# Side-chain preferences of a nanobody against a SnoaL-like protein

A loop tryptophan is the most distinctive residue of the site examined here on a SnoaL-like domain-containing protein from Alphaproteobacteria. The binder is a nanobody. All structures are computed, and every statement about binding is a prediction from a modeled interface score, not a measurement.

Target sequence: MSKGDAQGIVDLFAPDGVIFDPVGSQERRGKELFDFFQGSFEAMGGFIEMRLEGEVRIAGDYGAAAFVARMTIDGQDMIVETLDVMKFDENGKIASTHNYWGATNVKAGRKPEKLA

Starting nanobody: QVQLVESGGGLVQPGGSLRLSCAASGIDIRISNTGWYRQAPGKQRELVARSASGSPPIYADSVKGRFTISRDNDKSTVYLQMNSLKPEDTAVYYCNILYVDGGTGRLKESWGQGTQVTVSS

Modelled complex:
């Protein structure tokens, strides 16, 4: 994942695409998508690694996948486990994504389980 | 507005026990990630224990088997039971909570002011 490439991520979305990240927070779309991803990269020191956990599940226009994300926040290595459910439009762009995670999915201070 | 207040520190002899408490307000600790850190003079702050629902607690190697993190959700309080205390455990102990800010969806961190633990004969 390229550092600071928020527009590249936004380009994966349909024109009216929305994100809920985490689910329970406000929806974001349009310019809010760019600001959200740019702000996330900046908060994480410009570094995030994502790994797929298990297989992607496909049902019609929906895909569900579990991810393990590694990032550094305030000098602390963190692992966040998420479950993301995406809906795709006819062009294969993200129409919506609902990313399930919360503070209980953060594994700070775990030495042997850092991602490579 | 999240506020954390630690208590239960003090002076204890080697081999003794203390129970630290962290009263949390403005946050639901059931869906938070709670932890204890410590900082000894001249050292960096280090993780002691961390706990969240759905995962086993994590402990620093130096305290495994001696310290236990727990919580009482009804009292909104996080605990650190410290047994078999050693002089090396002397430090200021801080309560820490990771939570998701409901407005922004961002992961946030809050700290208490600390409580002194001194283990000395």

Numbering runs sequentially along each chain, without an antibody scheme. In CDR1, binder N33 hydrogen-bonds to the backbone of target A103 and V106. CDR2 lies against target T104, A108 and R110. In CDR3, binder V100 and L107 meet the tryptophan, target W101, while binder R106 reaches target F36 and S40. Each trial modifies the best design so far, called the parent sequence.

## 1. I58F

The CDR2 swap I58F is predicted to be harmless, with no clear gain. Isoleucine contacts target R110, whereas phenylalanine rests on target A108, and binder L47 gains contact with target Q76. The exchange appears even, and the parent sequence stays.

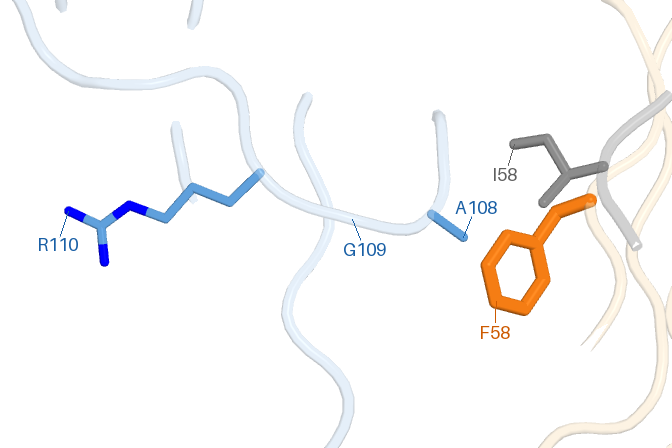
I58F is shown with the old side chain in gray, the new in orange, and target A108, G109 and R110 in blue. Only one of the repeated predictions is pictured each time, with dashes for its possible hydrogen bonds; a bond that most other predictions lack is treated as absent in the text.

## 2. S32R

S32R, in CDR1, is predicted to diminish binding greatly. Serine only grazes target A103 and T104, and the arginine variant cannot be placed reliably. A long, charged side chain may not fit here.

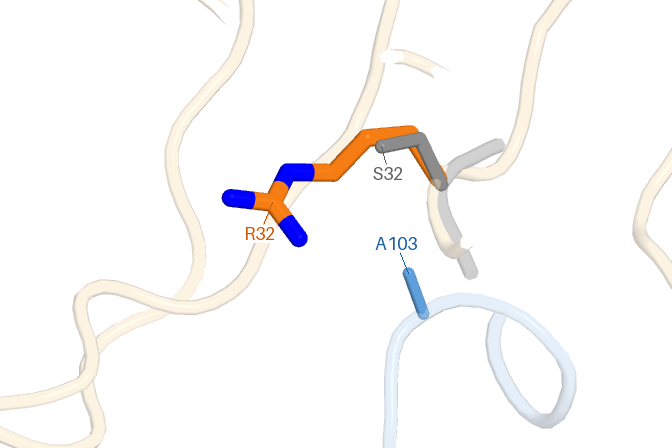
S32R is shown beside target A103.

## 3. I31T, G105L and R106T

With I31T, G105L and R106T, the nanobody is expected to be a much weaker binder. Binder I31 and G105 make only marginal contact, but R106 leans on target F36 and hydrogen-bonds to target S40. No dependable complex emerges, and no single swap can be blamed.

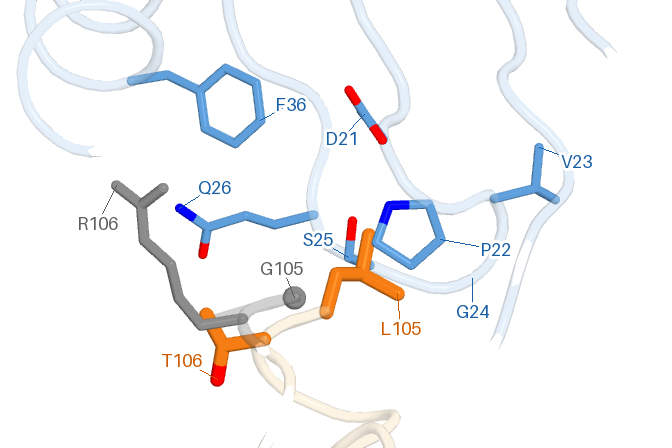
G105L and R106T are overlaid on the parent pose near target D21 to Q26 and F36.

## 4. N33E

N33E is far inferior by the score, and its placement is uncertain. Asparagine can both donate and accept hydrogen bonds at the backbone of target A103 and V106. Glutamate is longer, charged and lacks a side-chain donor, which may make it a poor substitute.

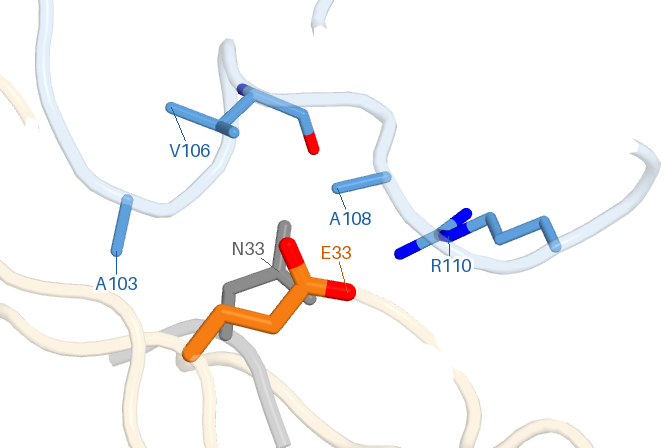
N33E is shown with target A103, V106, A108 and R110.

## 5. N33K, R106H and L107D

Together, N33K, R106H and L107D are predicted to be very harmful. They replace two hydrogen-bonding side chains and put a charge where leucine meets target W101, A103 and V106. Burying aspartate is usually costly, but the causes cannot be separated and the model is unreliable.

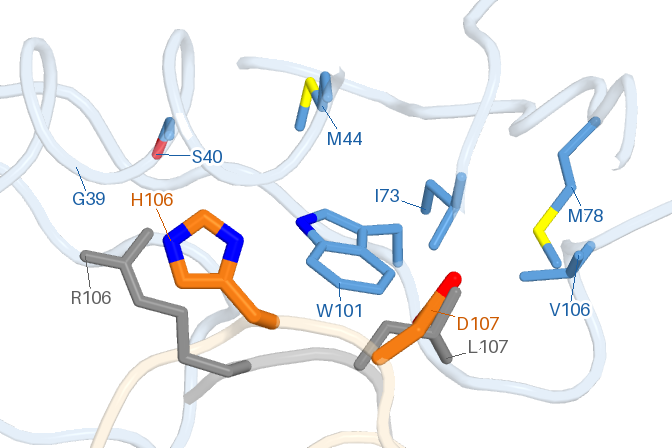
R106H and L107D are overlaid on the parent pose near target S40, I73, M78, W101 and V106.

## 6. R50F, S55R and I58T

The CDR2 swaps R50F, S55R and I58T are predicted to diminish binding sharply. In the parent sequence, R50 contacts target A108, I58 contacts target R110, and S55 brushes target K107. A new arginine near that lysine might be repelled, although no trustworthy arrangement is available to confirm this.

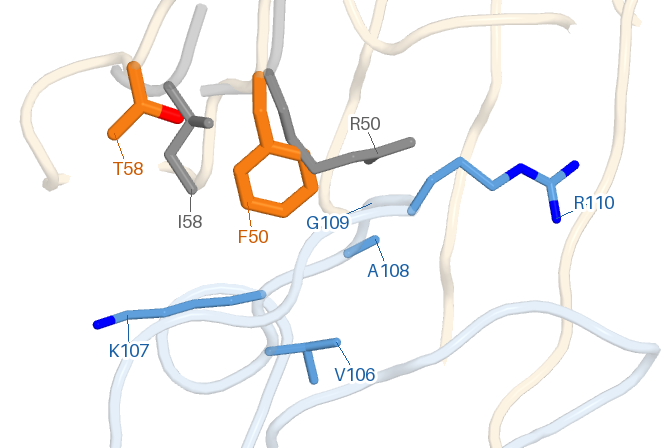
R50F and I58T are shown along target V106 to R110.

## 7. N33L

N33L is expected to give a far weaker binder. Leucine is close to asparagine in size, but its side chain cannot hydrogen-bond to target A103 and V106. That loss may explain why this variant finds no clear position on the target.

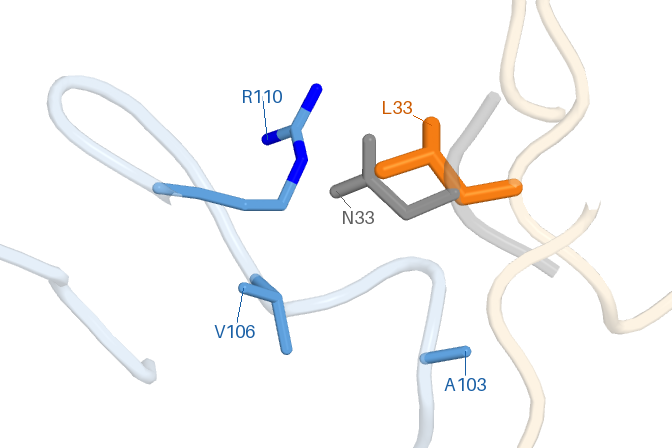
N33L is shown with target A103, V106 and R110.

## 8. L107Q

The CDR3 swap L107Q is predicted to be strongly harmful. Leucine sits against target W101, A103 and V106, a largely nonpolar patch that probably offers little to a polar amide. The glutamine's own contacts remain undetermined.

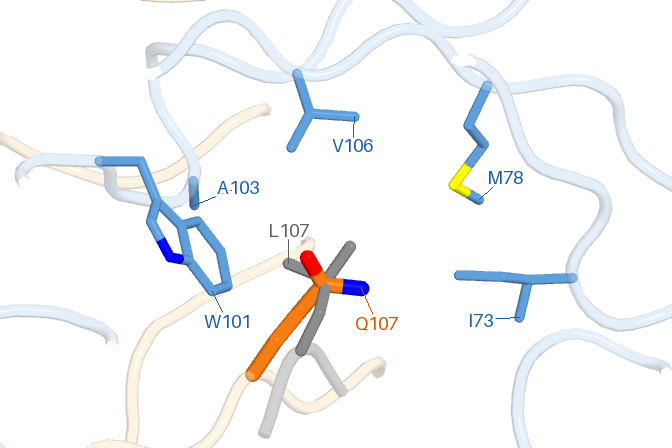
L107Q is overlaid on the parent pose among target I73, M78, W101, A103 and V106.

## 9. I31T, V100P and G103Y

The combination of I31T, V100P and G103Y is much inferior by the score. Binder I31 and G103 scarcely reach the target, whereas V100 nestles against target P22, W101 and G102. Proline could distort CDR3, but the uncertain model does not identify the responsible swap.

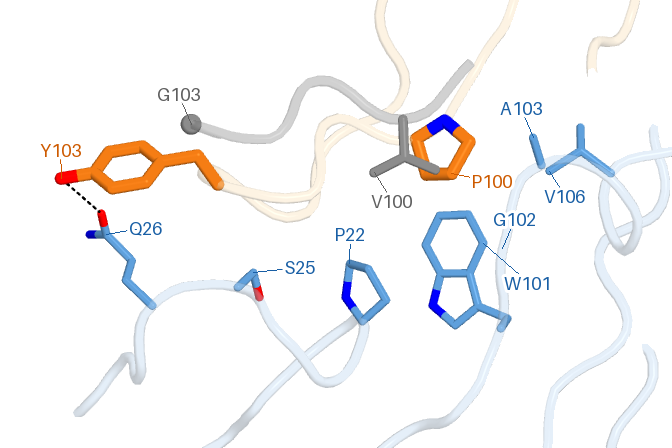
V100P and G103Y are shown near target P22, Q26, W101 and G102.

## 10. G103Y

G103Y alone is predicted to boost binding. Glycine only skims target Q26, while tyrosine lies against it and the two backbones form a hydrogen bond. The ring may add contact surface and steady this part of CDR3. The result also points to I31T or V100P as the likelier problem in trial 9. G103Y enters the parent sequence.

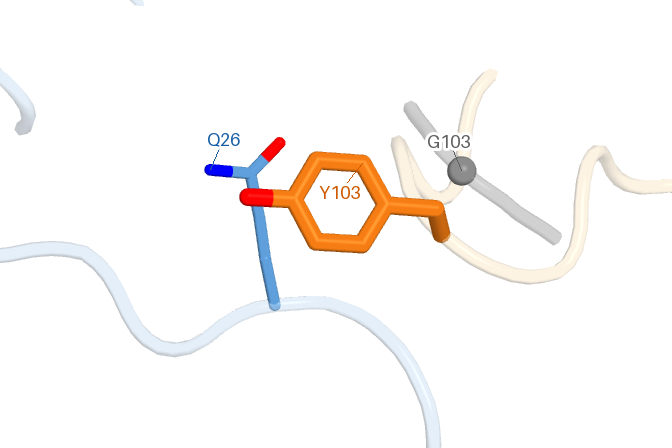
G103Y is shown beside target Q26.

## 11. N33L, S53G and Y103F

N33L, S53G and Y103F are jointly predicted to diminish binding greatly. The variant, which lacks a credible placement, alters the contact with target Q26 and a faint one with target T104. It also loses the N33 amide, which trial 7 suggests could be enough to explain the result.

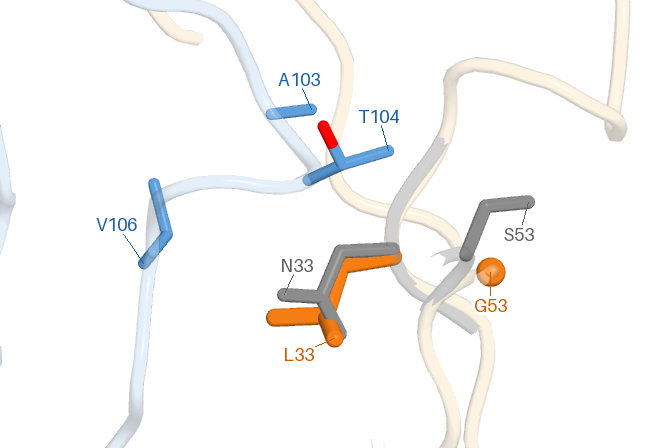
N33L and S53G are shown with target A103, T104 and V106.

## 12. N33D

A much weaker binder is expected from N33D. Aspartate keeps the shape of asparagine but replaces its amide with a carboxylate, and no reliable complex results. Size alone therefore seems insufficient beside the backbone of target A103 and V106.

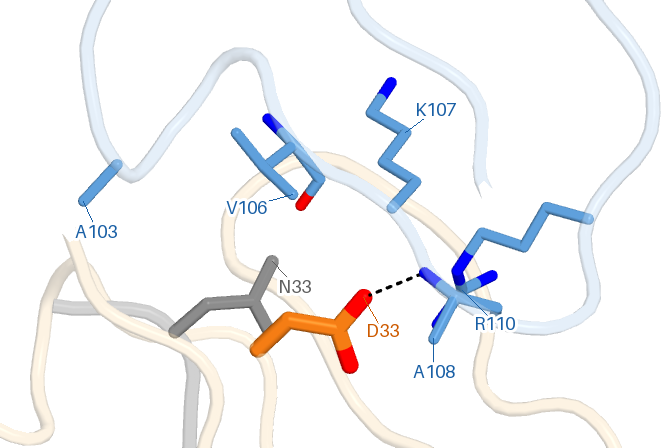
N33D is shown near target A103, V106, K107 and A108.

## 13. S53E, I58F and G102Q

The set S53E, I58F and G102Q is superior by the score. Binder I58 has no steady contact in this parent sequence, whereas F58 covers target A108 and G109, small residues that may leave room for a flat ring. Binder E53 and Q102 remain as peripheral as their predecessors.

Elsewhere, binder L47 gains target Q76, binder L98 gains target I73, and binder R106 hydrogen-bonds to the backbone of target F36. I58F alone is neutral in trial 1, so the credit belongs to the set, and all three swaps are carried forward.

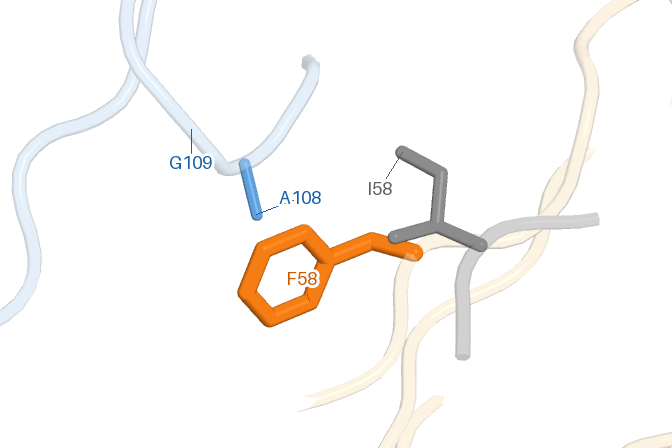
I58F is shown against target A108 and G109.

## 14. S55N, L107I and E109T

S55N, L107I and E109T leave predicted binding about the same. Binder N55 turns fleeting contacts into a hydrogen bond to the backbone of target T104 and closer contact with target K107. Binder I107 meets target I73 and W101, where leucine meets V106. Binder T109 replaces a like-charge approach to target D74 with a hydrogen bond, and binder L98 gains target A103 and V106. These favorable-looking contacts do not explain the flat outcome, and the swaps are not kept.

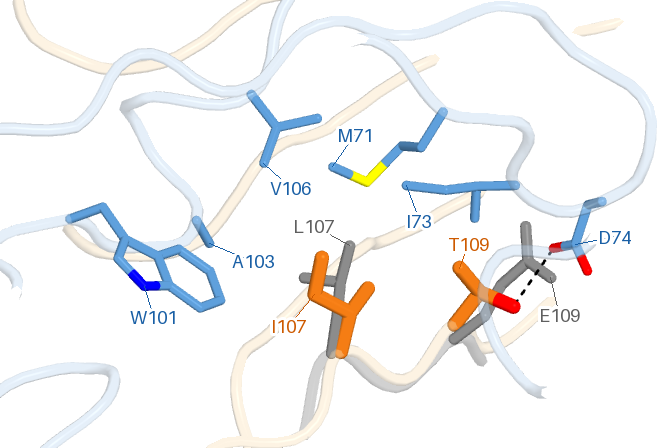
L107I and E109T are shown near target I73, D74, W101 and V106.

## 15. N33L

In the updated parent sequence, N33L is again predicted to be very harmful. The hydrogen bonds to target A103 and V106 are no longer possible, and the placement becomes doubtful. The swaps adopted so far apparently do not compensate.

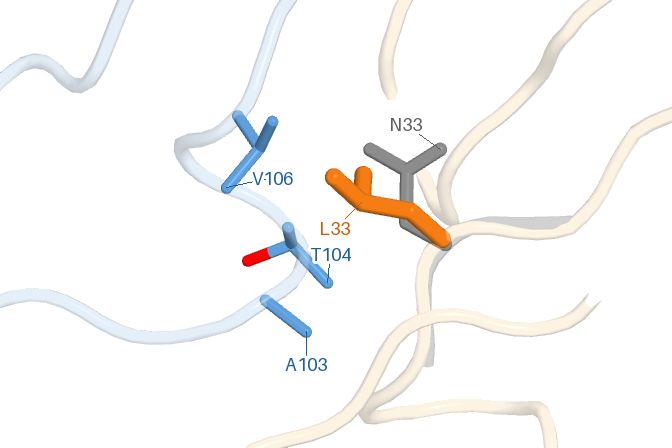
N33L is overlaid on the parent pose beside target A103, T104 and V106.

## 16. R106K

R106K is level with the parent sequence by the score and is not adopted. Arginine hydrogen-bonds to target F36 and S40 and touches target G39, but lies near the like charge of target R28. Lysine keeps only glancing contact with F36 and S40, so reduced repulsion may offset the lost bonds.

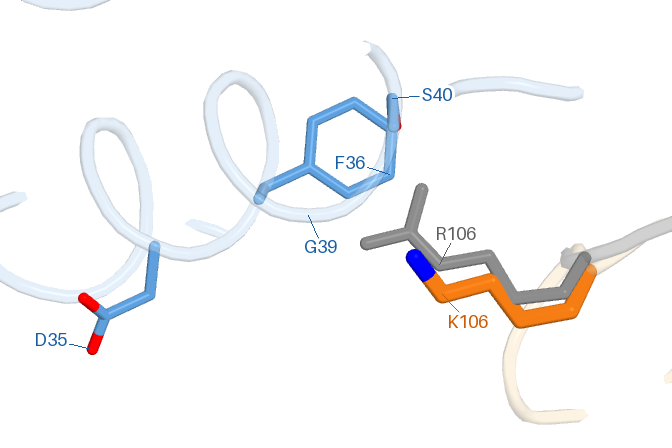
R106K is shown with target D35, F36, G39 and S40.

## 17. N33L, R50D and S55N

Combined, N33L, R50D and S55N are predicted to be harmless, though not helpful. Binder L33 hardly reaches target A103 and V106. However, binder D50 trades the arginine's contact with target M78 for a salt bridge to target R110, and binder N55 hydrogen-bonds to the backbone of target T104.

Binder L47 shifts from target Q76 to G109, binder F58 shifts from target A108 to R110, and binder L98 loses target I73. The new polar contacts may compensate for the missing amide, although their separate contributions are unknown. The parent sequence is retained.

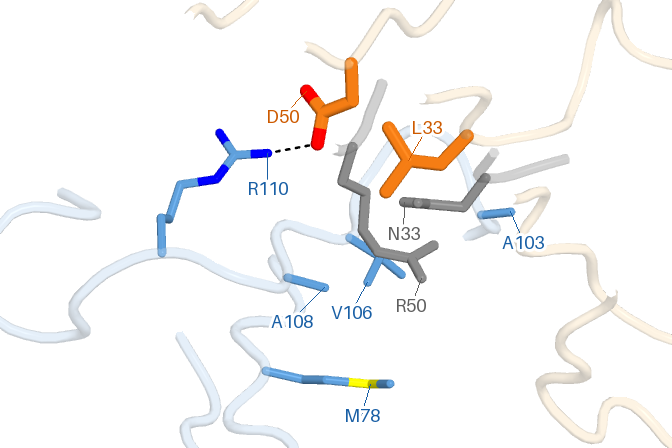
N33L and R50D are shown with target M78, A103, V106, A108 and R110.

## The resulting design and the target's preferences

The best design is that of trial 13, carrying S53E, I58F, G102Q and G103Y. It is expected to be a much stronger binder than the starting nanobody, with moderate confidence in the modeled interface.

Final sequence: QVQLVESGGGLVQPGGSLRLSCAASGIDIRISNTGWYRQAPGKQRELVARSAEGSPPFYADSVKGRFTISRDNDKSTVYLQMNSLKPEDTAVYYCNILYVDQYTGRLKESWGQGTQVTVSS

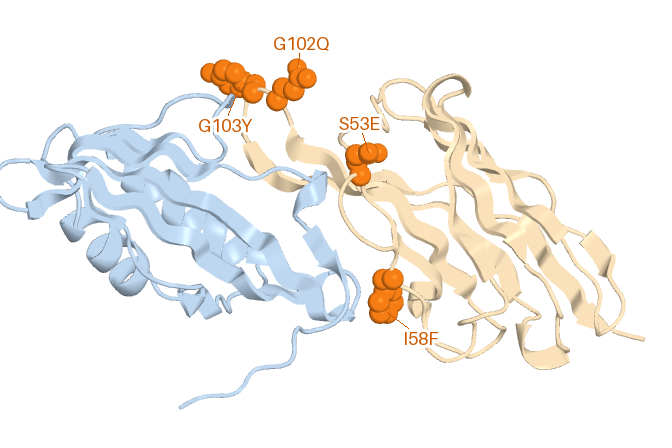
The final complex is shown with the target in pale blue, the binder in pale orange, and the side chains that differ from the start as orange spheres.

The predictions favor asparagine at binder position 33, where a neutral amide engages the backbone of target A103 and V106. Every lone replacement tried there fares far worse, and leucine is tolerated only alongside R50D and S55N.

In CDR3, they favor a branched hydrophobic residue at 107, near target W101 and V106, and tyrosine at 103 against target Q26. Binder V100 also meets the tryptophan, although it is never varied alone, and position 106 accepts arginine or lysine. In CDR2, phenylalanine at 58 over target A108 and G109 is favored in company with E53 and Q102.

The predictions disfavor acidic residues at binder position 33, arginine at 32 and polar side chains at 107. They also show that additional modeled contacts do not always improve predicted binding.